# Fitting a minibinder to the strand edge of a universal stress protein

The surface covered by this binder centres on an exposed β-strand of the universal stress protein A (UpsA) domain protein from Halorhabdus. A helix bearing glutamates lies to one side, and a loop and another helix to the other. The 65-residue binder pairs its second strand with this edge and rests its helix alongside.

Target sequence: MERGLFVVLEANETERELFREAAAYSAGHSAPLDVLRLVSPEDVESVDSVDVTSDIDRQDFVDPADHRFEAEVEAFIADAIDDPGDYDVRLEIAERGDRAEAVFDVAEDRGVDHVFLAGKRRSPTGKALFGDLTQEIILNFDGTITLSMD

Starting binder: NPKAILVELIETAELEVGGFRFTITLKQKAKVKDEEELRRLAATNAYTMLMIVEQIIEHVEEKQQ

Computed backbone of the complex, before any changes:
């Protein structure tokens, strides 16, 4: 493992357990870990606009949406483990249909060779074993995937 | 007061298809009542990995056809 990528989706207990394992694995390999939060455009627009849309001069203002989502990821990490080691938080705005491409773009840009994500196993009645994002990552990521199932 | 056995099932498959390498690790924590339930869960997870591997092979072959 040279660089890991942990994908935060619902910030649930399965994801917290997987993060503890990913952080330990990253530390054992002396490899950095990127923590990616995917945010929909709708979620960005739903952030309290009093702090965002009233800005006239953008040079001196921090984007409240970025601050909120970053703080949520930091809280998730703090809830999961006391000493997470070396990590970087990344935010990507992506529509539902573009989430896998966002993951692949981050992975290529950062030199990620190991993706960690949680997924729910669907009732198998066809080829769709998991949700759309998880399925696309499994089929198209050229590297190592650790998938934690509910 | 269930007498559950806490287990973590871990499966890893490595495959090389069409010049690409894939490494898939599946993890599942579960509470099972007895050895029979553990065997059923393990069989389900083995089937899941088989289906993943078959889909990767089919997907890569379709892209190269």
């Amino acid at each position: 493992m040279e660089r890991g990528l942990f994908v935060v989706l619902e910030a649930n207990e399965t994801e917290r357990e997987l993060f503890r394992e990913a952080a330990a694995y990253s530390a054992g390999h002396s490899a950095p870990l990127d923590v990616l939060r995917l945010v929909s455009p709708e979620d960005v627009e739903s952030v309290d606009s009093v702090d965002v849309t009233s800005d006239i001069d953008r040079q001196d203002f921090v984007d409240p949406a970025d601050h909120r989502f970053e703080a949520e990821v930091e809280a998730f990490i703090a809830d999961a483990i006391d000493d997470p080691g070396d990590y970087d938080v990344r935010l990507e705005i992506a529509e539902r249909g573009d989430r896998a491409e966002a993951v692949f773009d981050v992975a290529e840009d950062r030199g990620v060779d190991h993706v960690f994500l949680a997924g729910k196993r669907r009732s198998p009645t066809g080829k769709a074993l998991f949700g759309d994002l998880t399925q696309e990552i499994i089929l198209n990521f050229d590297g190592t995937i650790t998938l934690s199932m509910d | 007061n269930p007498k559950a056995i806490l287990v973590e099932l871990i499966e890893t498959a490595e495959l090389e298809v069409g010049g690409f390498r894939f490494t898939i690790t599946l993890k599942q924590k579960a509470k099972v009542k007895d050895e029979e339930e553990l065997r059923r869960l393990a069989a389900t997870n083995a089937y899941t990995m088989l289906m993943i591997v078959e889909q990767i092979i089919e997907h890569v072959e379709e892209k190269q056809q």

All structures and binding effects described here come from computation rather than experiment. Each step modifies the template, meaning the best design so far. Residues numbered above 65 always belong to the target.

## The paired strand and its neighbouring helix

Step 1 puts isoleucine in place of the binder's Glu8 and methionine in place of Gln28. Glu8, on the first strand, lies near the target's like-charged Glu21. Gln28, on the paired strand, touches Met149 and hydrogen-bonds to Arg121 and the Asp150 backbone. Once both edits are made, binding is expected to fall sharply. No reliable complex emerges; losing the glutamine's bonds may outweigh any relief of repulsion, but the edits cannot be separated.

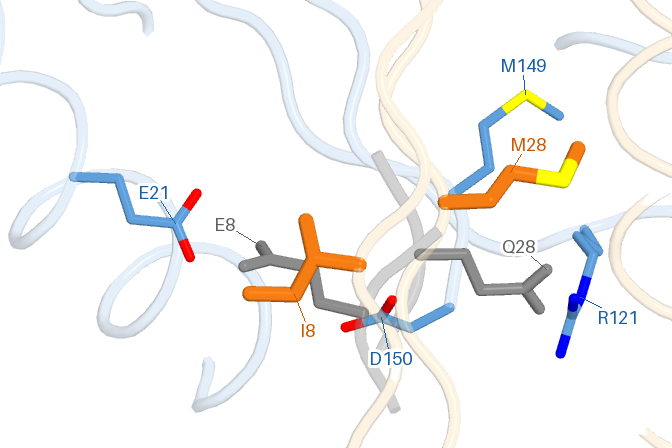
Ile8 and Met28 near target Glu21, Arg121, Met149 and Asp150, with old side chains gray, new ones orange and target residues blue. Here and below, any dashes link polar atoms that lie close in one sampled model; the description keeps to bonds found in a majority of the models.

Step 2 tries glutamine in place of Asn45, which hydrogen-bonds from the binder's helix to Arg121. In the model, this appears to compromise binding severely, leaving the binder's placement uncertain. Both residues carry an amide, so its reach may matter.

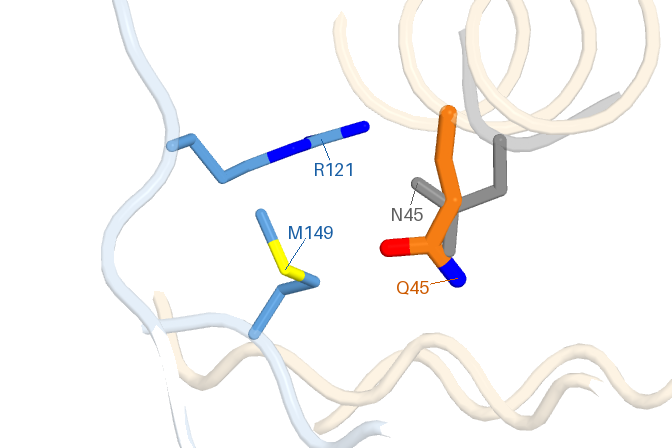
Glutamine in place of Asn45, near target Arg121 and Met149.

Step 3 combines proline in place of the binder's Leu26, which lies against Leu147 and Met149, with leucine in place of Ile52, a helix residue touching Phe130. The short version: likely far worse binding. No dependable arrangement is found. Proline suits strands poorly and is the natural suspect, though it is not tested alone.

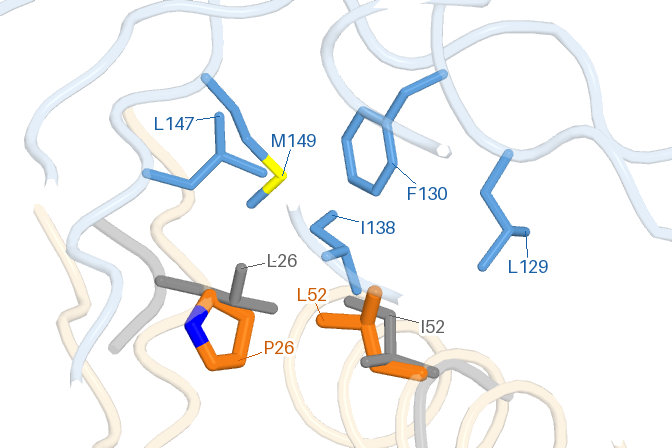
Pro26 and Leu52 overlaid on the template's pose, with target Leu129, Phe130, Ile138, Leu147 and Met149.

Step 4 puts asparagine in place of both Thr25 and Gln28 of the binder. Thr25 touches Thr146 and pairs its backbone with Ile145 and Leu147, while Gln28 reaches Arg121. With these edits, predicted binding is much weaker than the template's. The complex is poorly defined, perhaps because asparagine favors strands less than either original residue.

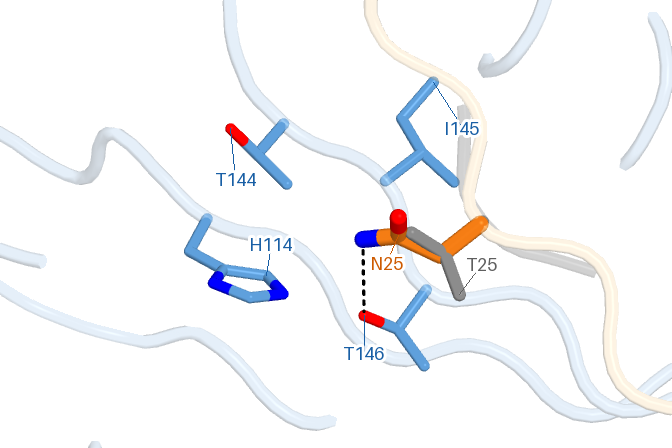
Asparagine in place of Thr25, beside target His114 and Thr144 to Thr146.

Step 5 tries arginine in place of the binder's Lys29, which forms a salt bridge from the paired strand to the target's Glu17. Once arginine is present, binding is expected to decrease greatly. The charge is conserved, and there are no trustworthy contacts to explain the loss.

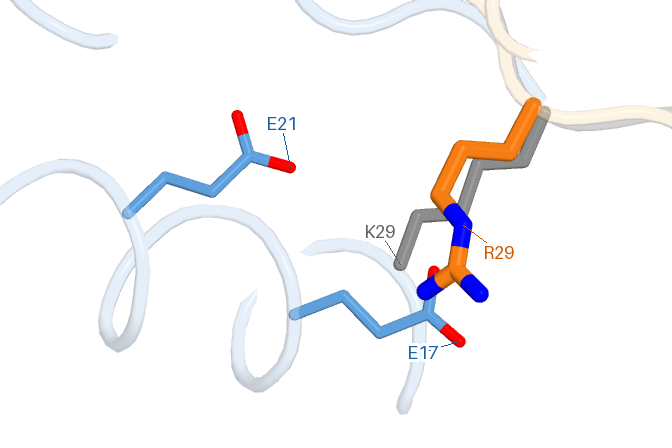
Arginine in place of Lys29, near target Glu17 and Glu21.

Step 6 puts arginine in place of His59, a binder helix residue that rests against Leu139 and hydrogen-bonds to Asn140. By computation, this appears to damage binding badly. The binder has no convincing position; a long, charged chain may fit poorly where a compact ring sits.

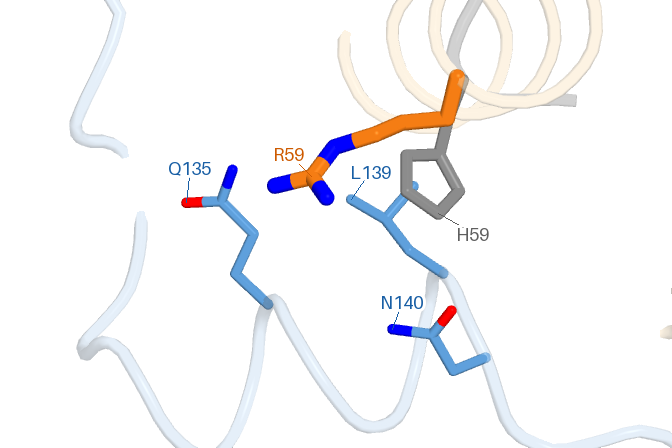
Arginine in place of His59, near target Gln135, Leu139 and Asn140.

## Side chains along the paired strand

Step 7, still on the starting binder, introduces isoleucine in place of Thr25 and tyrosine in place of Lys27. Both old residues touch Thr146, and the lysine forms a salt bridge with the target's Glu21. With this pair, predicted binding is stronger, and the variant becomes the template.

Ile25 covers Thr144 and Thr146, Tyr27 lies against the target's Glu21 and Ser148, and backbone pairing persists. Broader packing plausibly outweighs the lost salt bridges of Lys27 and Lys29 and the lost Gln28 bond to Arg121. Neither edit can be credited alone.

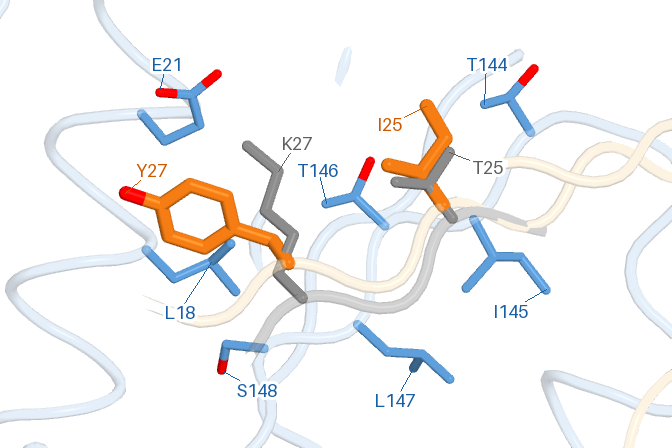
Ile25 and Tyr27 with target Leu18, Glu21 and Thr144 to Ser148.

Step 8 gives the binder arginine in place of Ile24, phenylalanine in place of Tyr27 and serine in place of Gln55. Ile24 touches Ile145, Tyr27 packs as just described, and Gln55 hydrogen-bonds from the helix to Gln135 and the Lys127 backbone. In brief: likely much worse binding. No credible complex remains. A charge at a nonpolar contact could be responsible, as could the missing hydroxyl or amide.

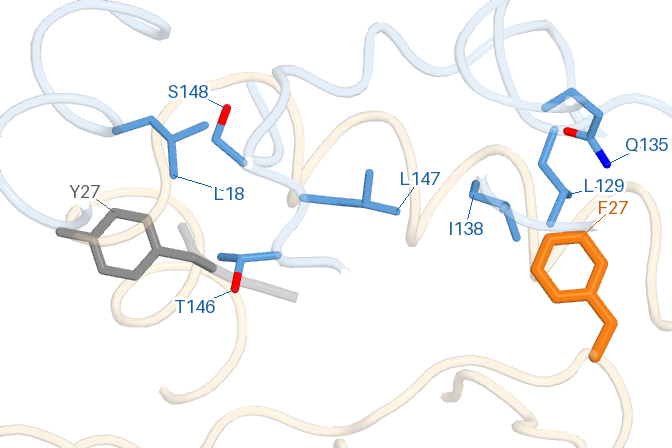
Phenylalanine in place of Tyr27, overlaid on the template's pose, with target residues including Leu18, Thr146 and Ser148.

Step 9 tries tyrosine in place of the binder's Leu26, the partner of Leu147 and Met149. Once this edit is made, binding is expected to decrease. Tyrosine keeps both neighbours and hydrogen-bonds to Arg121, but the binder's Tyr27 loses its backbone pairing with Met149. The larger ring may disturb this end of the strand.

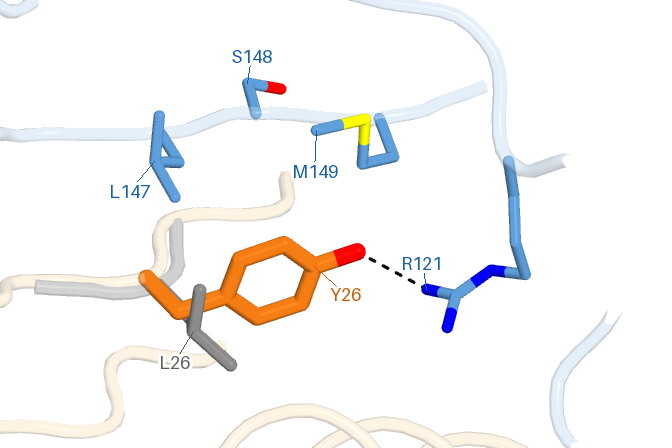
Tyrosine in place of Leu26, with target Arg121 and Leu147 to Met149.

Step 10 puts tyrosine in place of the binder's Ile25, which covers Thr144 and Thr146. In the model, this appears to compromise binding. The old contacts survive and His114 is added, so contacts alone give no explanation. A compact, β-branched residue may simply suit this strand position better.

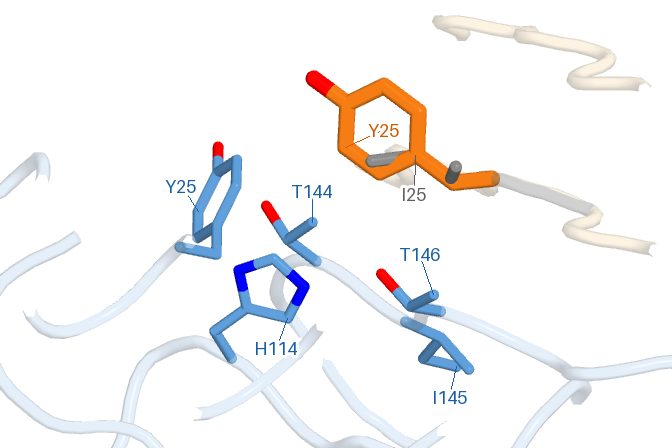
Tyrosine in place of the binder's Ile25, with the target's own Tyr25, His114 and Thr144 to Thr146.

## The strand ends and the target's loops

Step 11 tries glutamine in place of the binder's Lys29, which now touches the target's Glu17 without a salt bridge. The short version: likely no change in binding, so the template stays. Glutamine makes the same contact, suggesting that charge contributes little here.

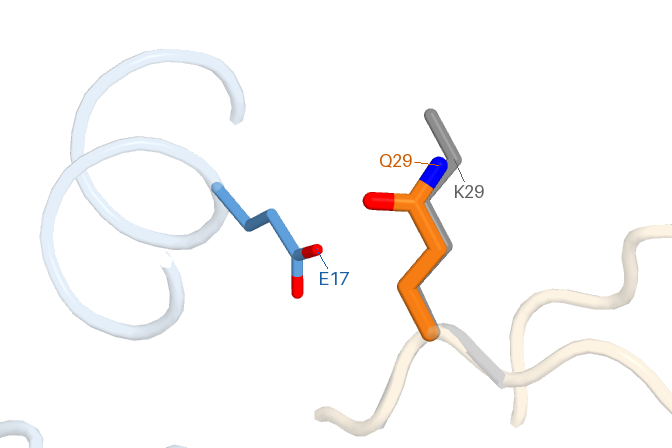
Glutamine in place of Lys29, beside target Glu17.

Step 12 moves toward the strand's other end, with lysine in place of the binder's Phe22. The ring only grazes Ile138, Leu139, Phe141 and Gly143. With lysine there, predicted binding is stronger, and the edit is carried forward.

Lys22 hydrogen-bonds to the backbones of Ile138 and Phe141, where a target helix ends. Helix C-termini expose carbonyl oxygens that welcome a positive donor, which probably explains the gain. The binder's Lys29 also regains its salt bridge.

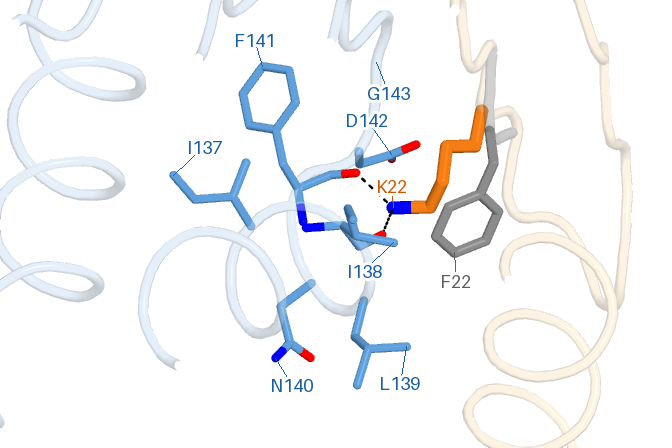
Lysine in place of Phe22, beside target Ile137 to Gly143.

Step 13 gives the binder asparagine in place of Lys3, valine in place of Phe20 and serine in place of Met51. Lys3, in a loop, and Phe20, on the paired strand, have no lasting target contact; Met51, on the helix, touches Leu129. Once all three are made, binding is expected to increase, and they enter the template together.

Ser51 sits against Ala128 and hydrogen-bonds to its backbone, Val20 brushes Asp142, and Asn3 stays clear. Gln55 shifts its backbone partner from Lys127 to Ala128, and Lys22 adds a bond to the Leu139 backbone. The small serine may let the helix settle against the loop, although its share is not isolated.

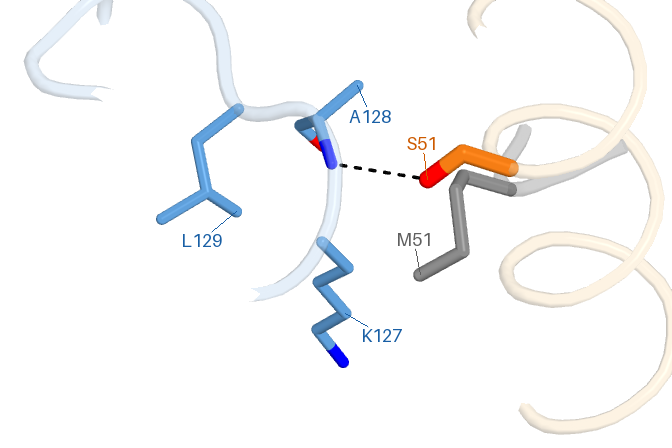
Serine in place of Met51, beside target Lys127, Ala128 and Leu129.

Step 14 puts leucine in place of the binder's Arg21, a strand residue that only skims Asp142 and Gly143. By computation, this appears to compromise binding severely, and the complex becomes uncertain. Such light contacts do not explain the loss, though attraction to Asp142 may matter.

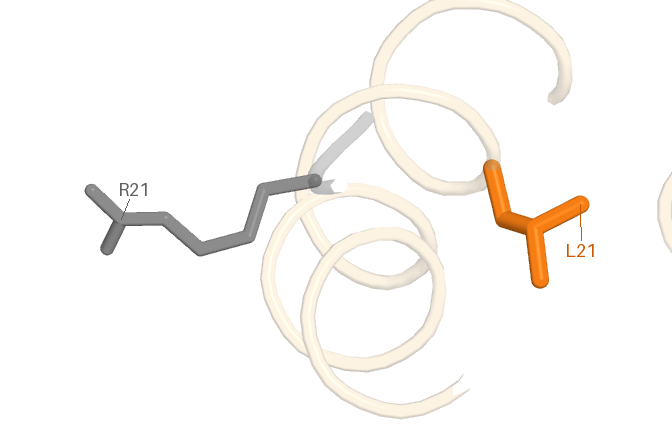
Leucine in place of Arg21, overlaid on the template's pose, with no target residue close enough to draw.

Step 15 returns to arginine in place of the binder's Lys29, again salt-bridged to the target's Glu17. In brief: likely unchanged binding, and the template keeps lysine. Arginine scarcely reaches the glutamate, so the bridge seems dispensable. The contrast with step 5 shows how an edit's predicted effect depends on the surrounding design.

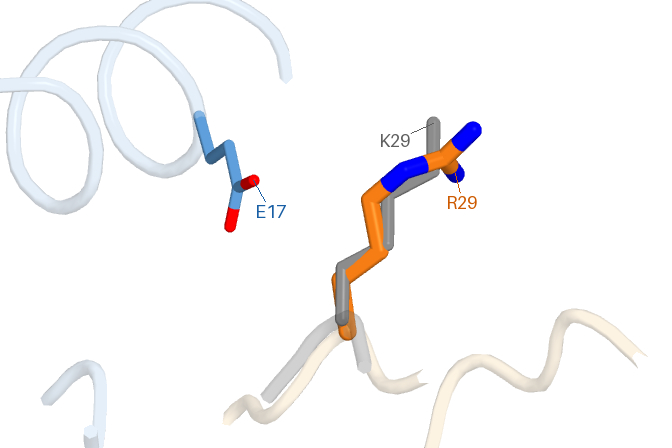
Arginine in place of Lys29, near target Glu17.

Step 16 combines lysine in place of the binder's Arg21, near Asp142, with methionine in place of Gln28, which now touches only Met149. With both edits, predicted binding is about the same, and neither is kept. Each residue retains its predecessor's contacts. Lysine preserves a possibly useful charge, and methionine, unlike in step 1, displaces no hydrogen bonds to the target.

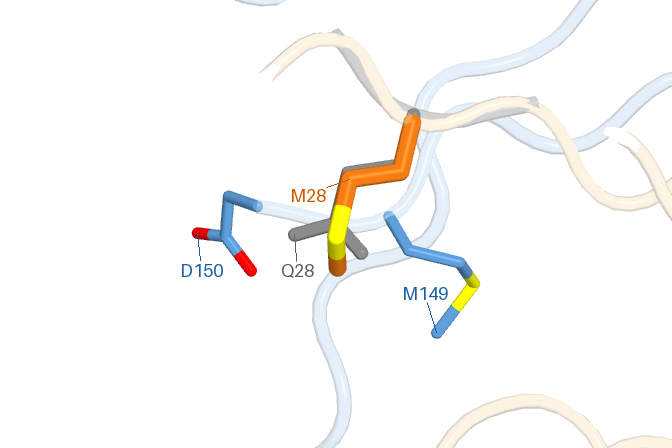
Methionine in place of Gln28, beside target Met149 and Asp150.

Step 17 gives the binder arginine in place of Tyr27, valine in place of Gln28 and glutamine in place of Thr44. Tyr27 now lies against the target's Leu18, Glu21 and Ser148, Gln28 touches Met149, and Thr44 grazes Arg121 from the helix. Once these edits are made, binding is expected to decrease.

Arg27 forms a salt bridge with the target's Glu21, Val28 meets Met149 and Gln44 meets Arg121. However, the ring's packing disappears and Ser51 loses Ala128. Those losses may outweigh the new bridge, though no single edit can be blamed.

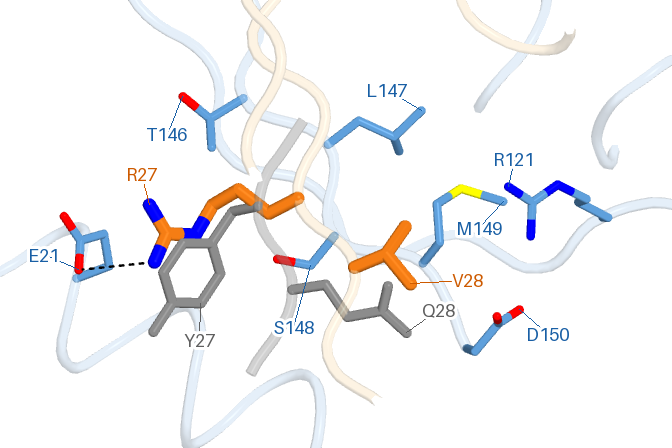
Arg27 and Val28 with target Glu21, Arg121 and Thr146 to Asp150.

## The whole interface

The best design is the template from step 13, predicted to bind far better than the start in a confidently modelled complex. It carries Asn3, Val20, Lys22, Ile25, Tyr27 and Ser51.

Final binder: NPNAILVELIETAELEVGGVRKTIILYQKAKVKDEEELRRLAATNAYTMLSIVEQIIEHVEEKQQ

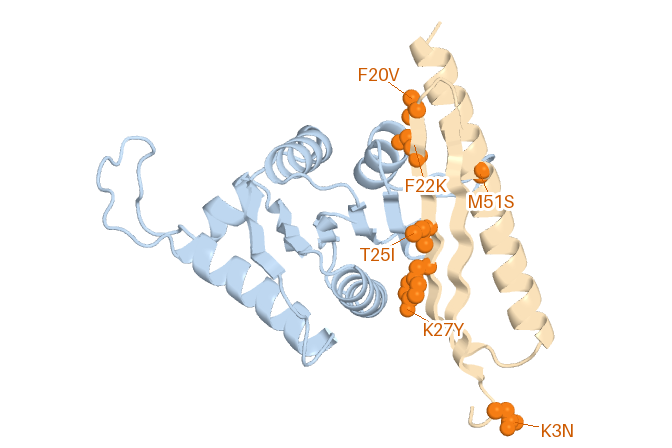
The final complex, with the target pale blue, the binder pale orange and side chains that differ from the start as orange spheres.

The predictions favor a binder whose positions 23, 25 and 27 pair their backbones with the target's edge from Gly143 to Met149. They favor aliphatic side chains at binder positions 24 to 26, with tyrosine at 27 accompanying Ile25. Lysine at 22 caps the target's helix, and a positive residue is preferred at 21. On the binder's helix, the favored design offers Thr48, Ser51, Gln55 and His59 for hydrogen bonding, and Ile52 and Ile56 for packing against Phe130 and Ile138.

Binder positions 28 and 29 tolerate some change in the later templates. The predictions discourage tyrosine at 25 or 26, leucine at 21 and, at least in the starting design, glutamine at 45 or arginine at 59. Less directly, they warn against proline or charged side chains in the middle of the paired strand.